An isoleucine on one of the target's helices is the landmark of this site, with a cluster of small alanines beside it. The target is a lysozyme inhibitor LprI family protein from Xanthomonas, and the binder is a 63-residue minibinder.

Target sequence: MPALSVLLQGRFEGMPGEGAYNGDYVACQKQARGAIEHAACVSQEETVQDRRLNKAYKQLLTSLKADGRAKLVDAQRAWLLSRTKDGNLEAVIYGDSQPENIESAEAAMLRLSARADQLEKYLALIN

Starting binder: FGNVPFKDFMTLAKLVVALEAKERGEPHEEAEETKAAAREVIATSTDPEFVRKIRETLRELEA

That isoleucine, Ile36, initially meets the binder's Phe1, Phe9, Leu12 and Val16. Every mutation is in the binder, and each variant is compared with its parent, the best design so far. All structures here are predicted, and the verdicts on binding are computed from them, not measured.

## Variant 1: Phe9→Leu and Glu29→Ile

Phe9→Leu with Glu29→Ile yields a binder predicted to grip the target far less firmly than the parent. Phe9 lies against target Ala35, Ile36, Ala39, Gln98, Asn101 and Ile102, and Glu29 forms a salt bridge with target Arg51. The variant has no reliable pose, and either the smaller side chain or the lost charge could be responsible.

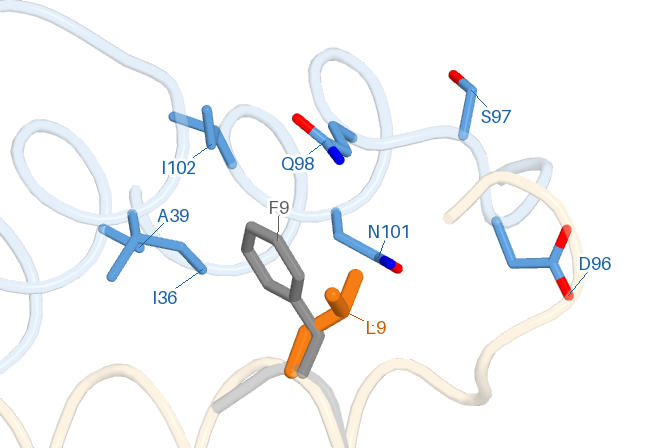
Phe9→Leu laid onto the parent's pose near Ile36, Ala39 and Gln98, with the old side chain gray, the new one orange and target residues blue. These views use one predicted model apiece and draw its polar contacts as dashes; the text follows the consensus of the predictions, so the two can differ.

## Variant 2: Asn3→Arg and Met10→Val

The short version for Asn3→Arg with Met10→Val: likely much worse binding. In the parent, Asn3 hydrogen-bonds to target Asp96 and touches Ser97, while Met10 reaches target Ala105. The variant cannot be placed with any certainty, and the two effects cannot be separated.

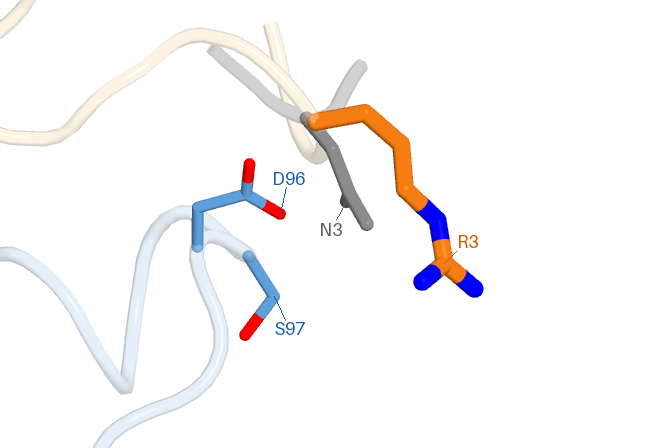
Asn3→Arg overlaid on the parent's pose, beside target Asp96 and Ser97.

## Variant 3: Phe6→Trp

After Phe6→Trp, the binder is predicted to hold on far more loosely than the parent. Phe6 rests on target Asn101, Ser104 and Ala105. No dependable pose emerges with tryptophan, so the larger ring may be hard to seat in this particular parent.

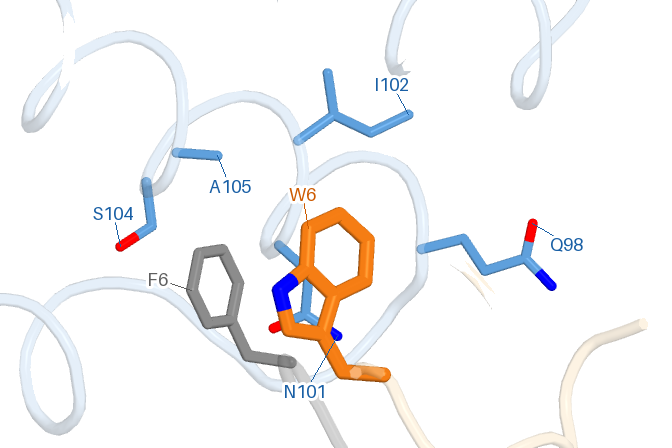
Phe6→Trp near target Asn101, Ile102, Ser104 and Ala105.

## Variant 4: Leu12→Phe

Introducing Leu12→Phe sharply lowers predicted affinity. Leu12, on the binder's first helix, leans on target Ile36, and the variant has no clear binding mode. A rigid ring plausibly fits against the branched isoleucine less well than leucine does.

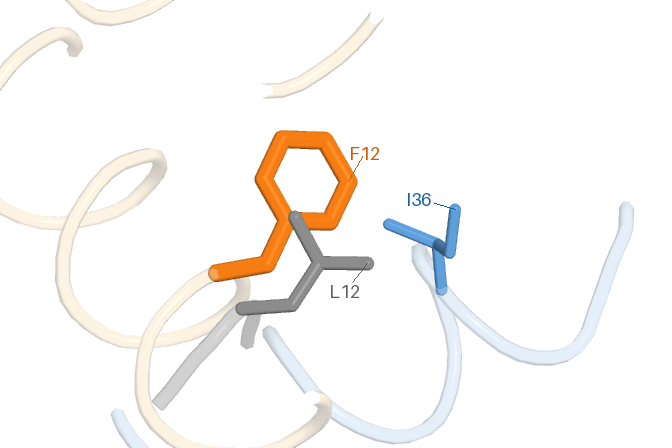
Leu12→Phe beside target Ile36.

## Variant 5: Glu20→Arg

Glu20→Arg yields a binder expected to grip more firmly, and it becomes the parent. Glu20, on the first helix, has no steady partner, whereas arginine grazes target Cys28, Glu37, Ala40 and Cys41. These contacts are light, so the gain may come from replacing a negative charge with a positive one near Glu37.

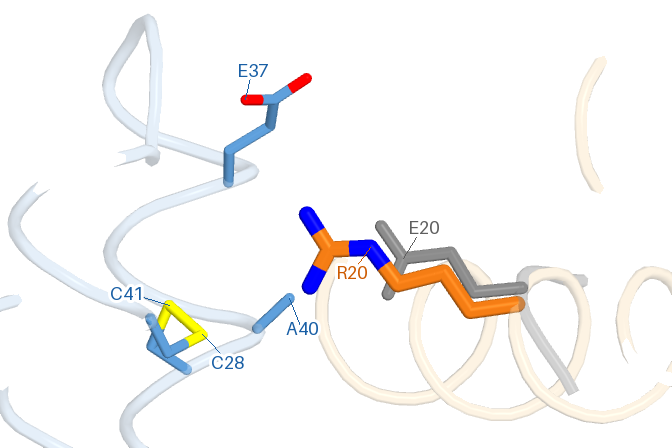
Glu20→Arg near target Cys28, Glu37, Ala40 and Cys41.

## Variant 6: Phe6→Trp and Glu33→Ala

The short version for Phe6→Trp with Glu33→Ala: likely better binding, and both carry forward. Trp6 keeps target Asn101 and trades Ser104 and Ala105 for the hydrophobic Ile102. Position 33, on the binder's second helix, makes no lasting contact before or after.

Elsewhere, Val4 gains a backbone hydrogen bond to target Gln98, and Ala13 picks up target Ala40. Phe1 loses its packing against target Ile36 and Gln98, as does Asn3 against target Asp96. Since tryptophan alone fares badly in the starting design, its effect seems to depend on Arg20, Ala33 or both.

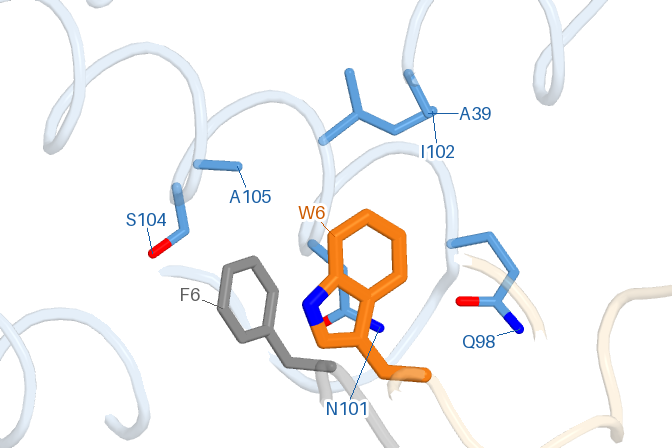
Phe6→Trp near target Ala39, Gln98, Asn101 and Ile102.

## Variant 7: Arg20→Glu

After Arg20→Glu, the modelled hold is far looser. In the current parent, Arg20 forms a salt bridge with target Glu37. Glutamate finds no steady contact and is probably repelled, which supports the charge explanation.

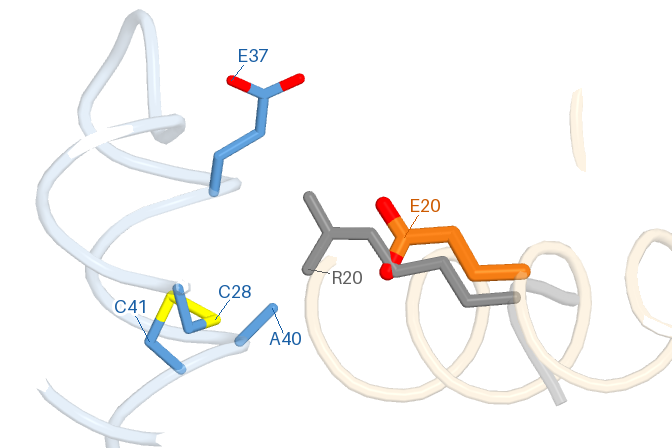
Arg20→Glu near target Cys28, Glu37, Ala40 and Cys41.

## Variant 8: Phe9→Trp

Introducing Phe9→Trp greatly lowers computed affinity. Phe9 sits among target Ala35, Ile36, Ala39 and Gln98, and tryptophan leaves the pose unresolved. The space seems sized for phenylalanine, a reading that also fits the earlier leucine double mutant.

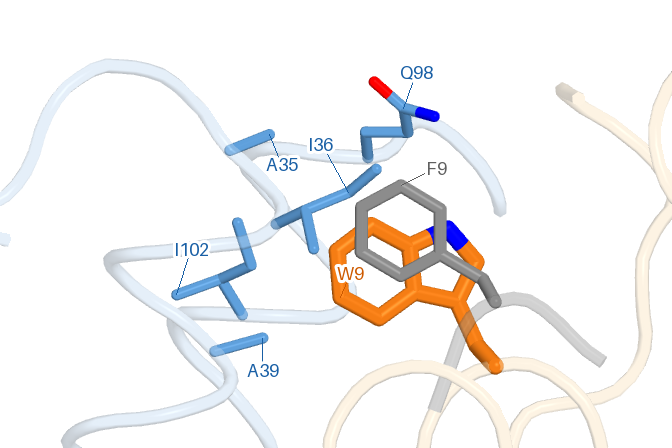
Phe9→Trp among target Ala35, Ile36, Ala39 and Gln98.

## Variant 9: Val4→Asn

Val4→Asn yields a much weaker predicted grip. Val4, in the binder's opening loop, makes a backbone hydrogen bond to target Gln98, and the variant has no trustworthy pose. Asparagine could in principle keep such a bond, so the polar side chain may instead unsettle the loop.

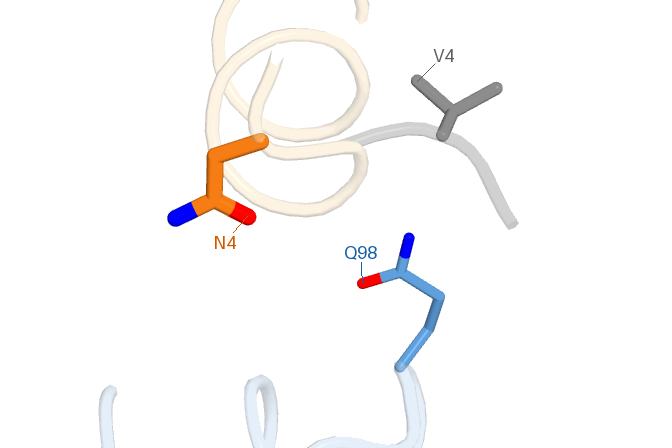
Val4→Asn overlaid on the parent's pose, beside target Gln98.

## Variant 10: Val16→Thr

The short version for Val16→Thr: likely far worse binding. Both side chains sit against target Ala40, so the contacts do not explain the drop. Threonine has nearly valine's shape, which suggests a cost for putting a hydroxyl on a nonpolar surface.

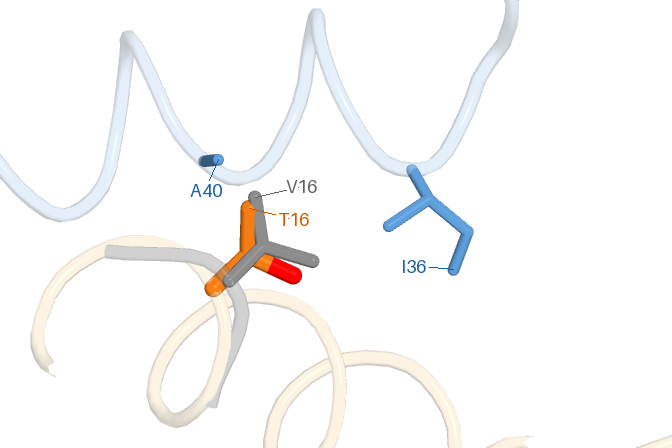
Val16→Thr beside target Ile36 and Ala40.

## Variant 11: Phe1→Met and Val4→Thr

After Phe1→Met and Val4→Thr, the binder is expected to hold on far more loosely. Both positions lose their backbone hydrogen bonds to target Gln98: Met1 settles against target Ile36, and Thr4 only brushes Gln98. The salt bridge from Glu29 to target Arg51 also disappears. A shifted loop is plausible, though neither mutation can be singled out.

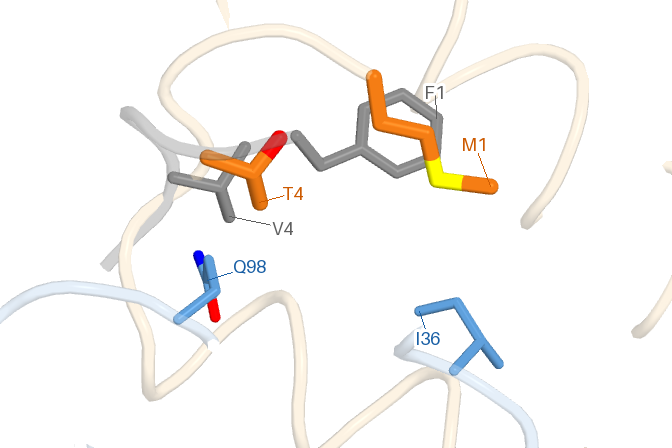
Phe1→Met and Val4→Thr near target Ile36 and Gln98.

## Variant 12: Ala13→Phe

Introducing Ala13→Phe steeply lowers predicted affinity. Ala13 fits against target Ala39 and Ala40, where the binder and target helices meet. No convincing complex emerges with phenylalanine, probably because the ring has no room.

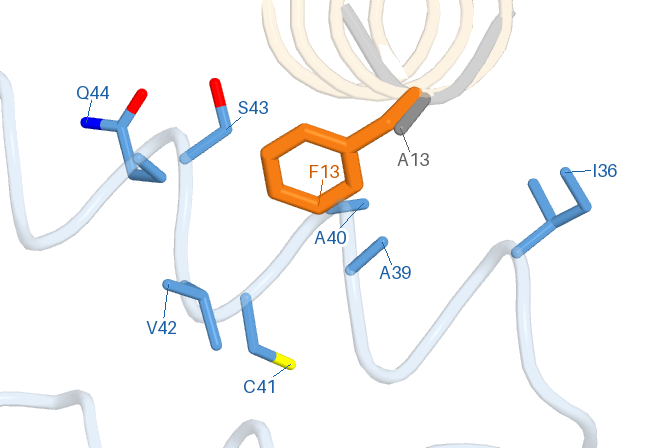
Ala13→Phe overlaid on the parent's pose, near target Ala39, Ala40 and Ser43.

## Variant 13: Met10→Leu

Met10→Leu yields a binder predicted to grip about as firmly as the parent, which is retained. Methionine only skims target Ala39 and Ser43, and leucine skims Ser43. So marginal a contact apparently accepts either hydrophobic side chain.

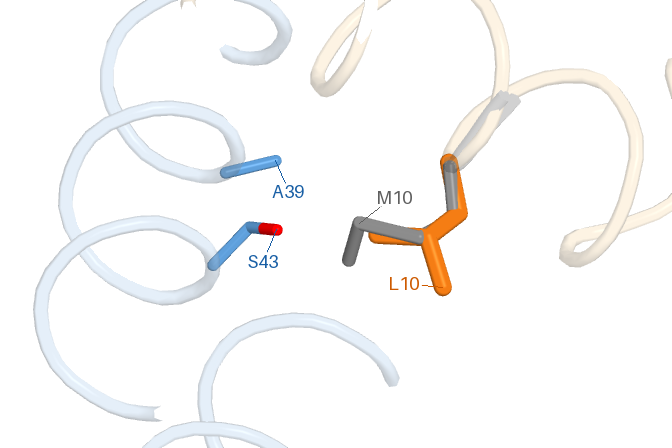
Met10→Leu near target Ala39 and Ser43.

## Variant 14: Leu12→Phe and Glu29→Tyr

The short version for Leu12→Phe with Glu29→Tyr: likely much worse binding. Phe12 still meets target Ile36, while Tyr29 lies against target Arg51 without the salt bridge. Leu12→Phe is damaging alone in the starting design, so tyrosine's share of the loss is uncertain.

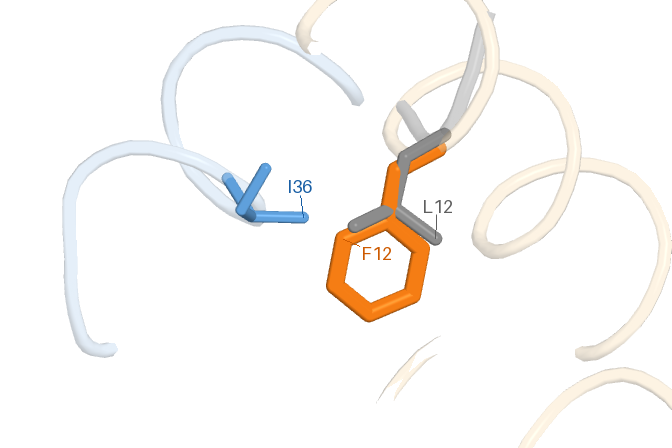
Leu12→Phe next to target Ile36.

## Variant 15: Ala13→Leu

After Ala13→Leu, the computed hold is far looser. Alanine's close fit against target Ala39 and Ala40 gives way to an uncertain pose. Like phenylalanine, leucine appears too bulky for the gap.

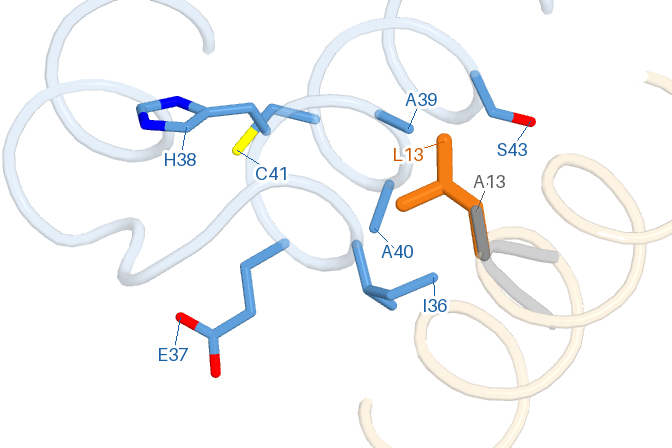
Ala13→Leu overlaid on the parent's pose, near target Ile36, Ala39 and Ala40.

## Variant 16: Val17→Ile

Introducing Val17→Ile lowers predicted affinity. Isoleucine keeps target Ala40 and Gln44 and adds Ser43, but the binder's Val16 loses contact with Ala40. The extra carbon may prop the helices apart.

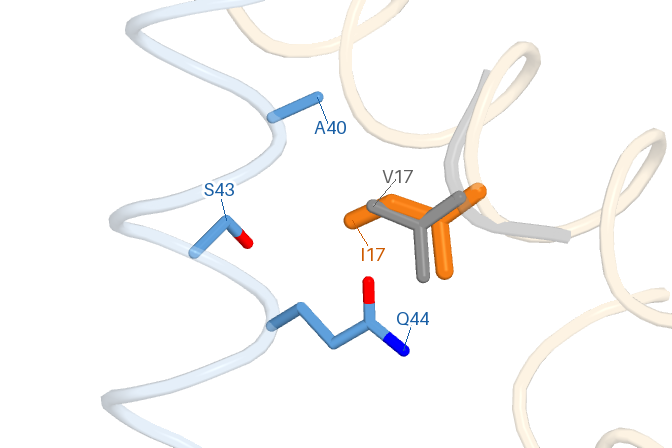
Val17→Ile beside target Ala40, Ser43 and Gln44.

## Variant 17: Gly2→Asp and Ala13→Val

Gly2→Asp with Ala13→Val yields about the same modelled grip, and neither carries forward. Position 2 grazes target Gln98 either way, while Val13 keeps target Ala39 and Ala40 and adds Ile36.

Phe1 regains target Ile36, and Val16 moves there from Ala40. Arg20 exchanges its salt bridge for a hydrogen bond to target Gln44, and Glu29 loses its bridge to target Arg51. The gains seem to offset the losses.

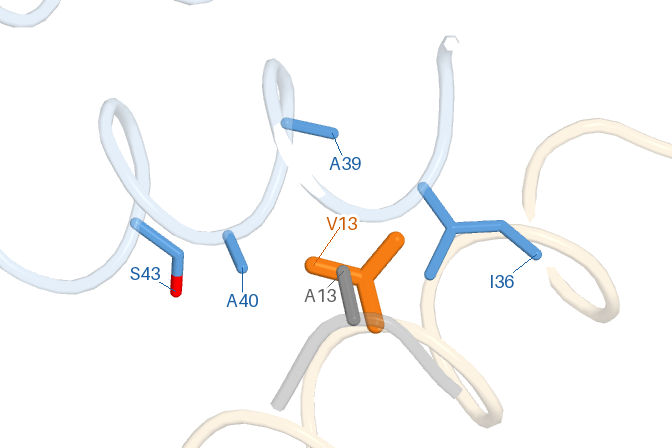
Ala13→Val near target Ile36, Ala39, Ala40 and Ser43.

## Variant 18: Arg20→His

The short version for Arg20→His: likely worse binding. The salt bridge to target Glu37 goes, and no steady contact replaces it. Histidine is shorter and mostly neutral, which probably makes it a poor substitute.

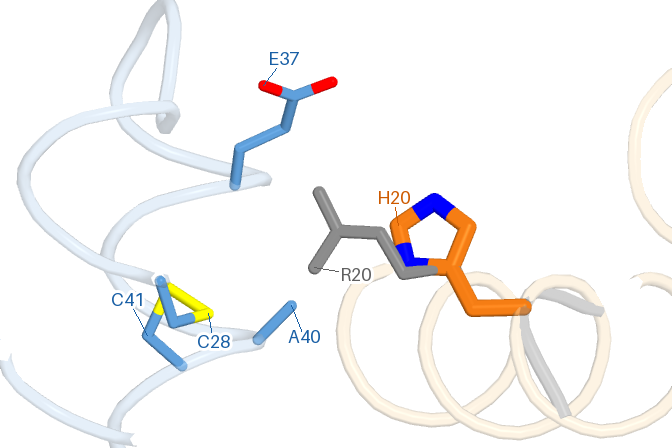
Arg20→His near target Cys28, Glu37, Ala40 and Cys41.

## Variant 19: His28→Asn

After His28→Asn, the binder is predicted to hold on more tightly, and the mutation is kept. Neither residue touches the target steadily, so the contacts leave the gain unexplained. An indirect effect on the binder loop that carries Glu29 is possible.

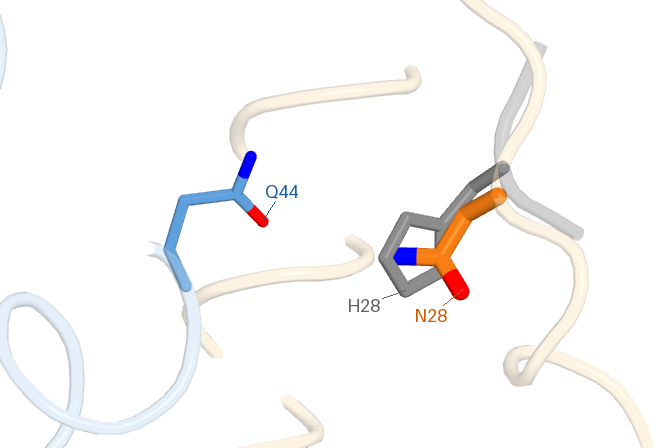
His28→Asn, shown with target Gln44.

## The resulting design

The best design carries Phe6→Trp, Glu20→Arg, His28→Asn and Glu33→Ala. It is predicted to bind far better than the starting design, and its interface is modelled with confidence.

Final binder: FGNVPWKDFMTLAKLVVALRAKERGEPNEEAEATKAAAREVIATSTDPEFVRKIRETLRELEA

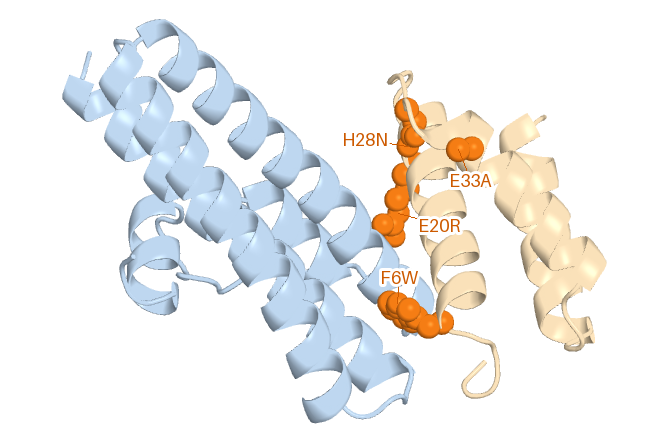
The whole final complex, with the target pale blue, the binder pale orange and side chains that differ from the start as orange spheres.

## What this target wants

The predictions favor a closely fitted, nonpolar helix face against target Ile36, Ala39 and Ala40. On the binder, that means Phe9, Leu12, a small residue at 13, and valines at 16 and 17. Alanine suits position 13, and valine is tolerated there alongside Gly2→Asp. Position 10 accepts methionine or leucine. Trp6, against target Asn101 and Ile102, is favored here only in the company of Arg20 and Ala33.

Around that core, the predictions favor a long, positive side chain at 20 for target Glu37, and an opening loop that keeps the backbone hydrogen bonds from Phe1 and Val4 to target Gln98. Glu29 complements target Arg51, though its contribution is never isolated. They disfavor larger side chains at 9, 12 and 17, leucine or phenylalanine at 13, polar replacements at 4 and 16, and glutamate or histidine at 20.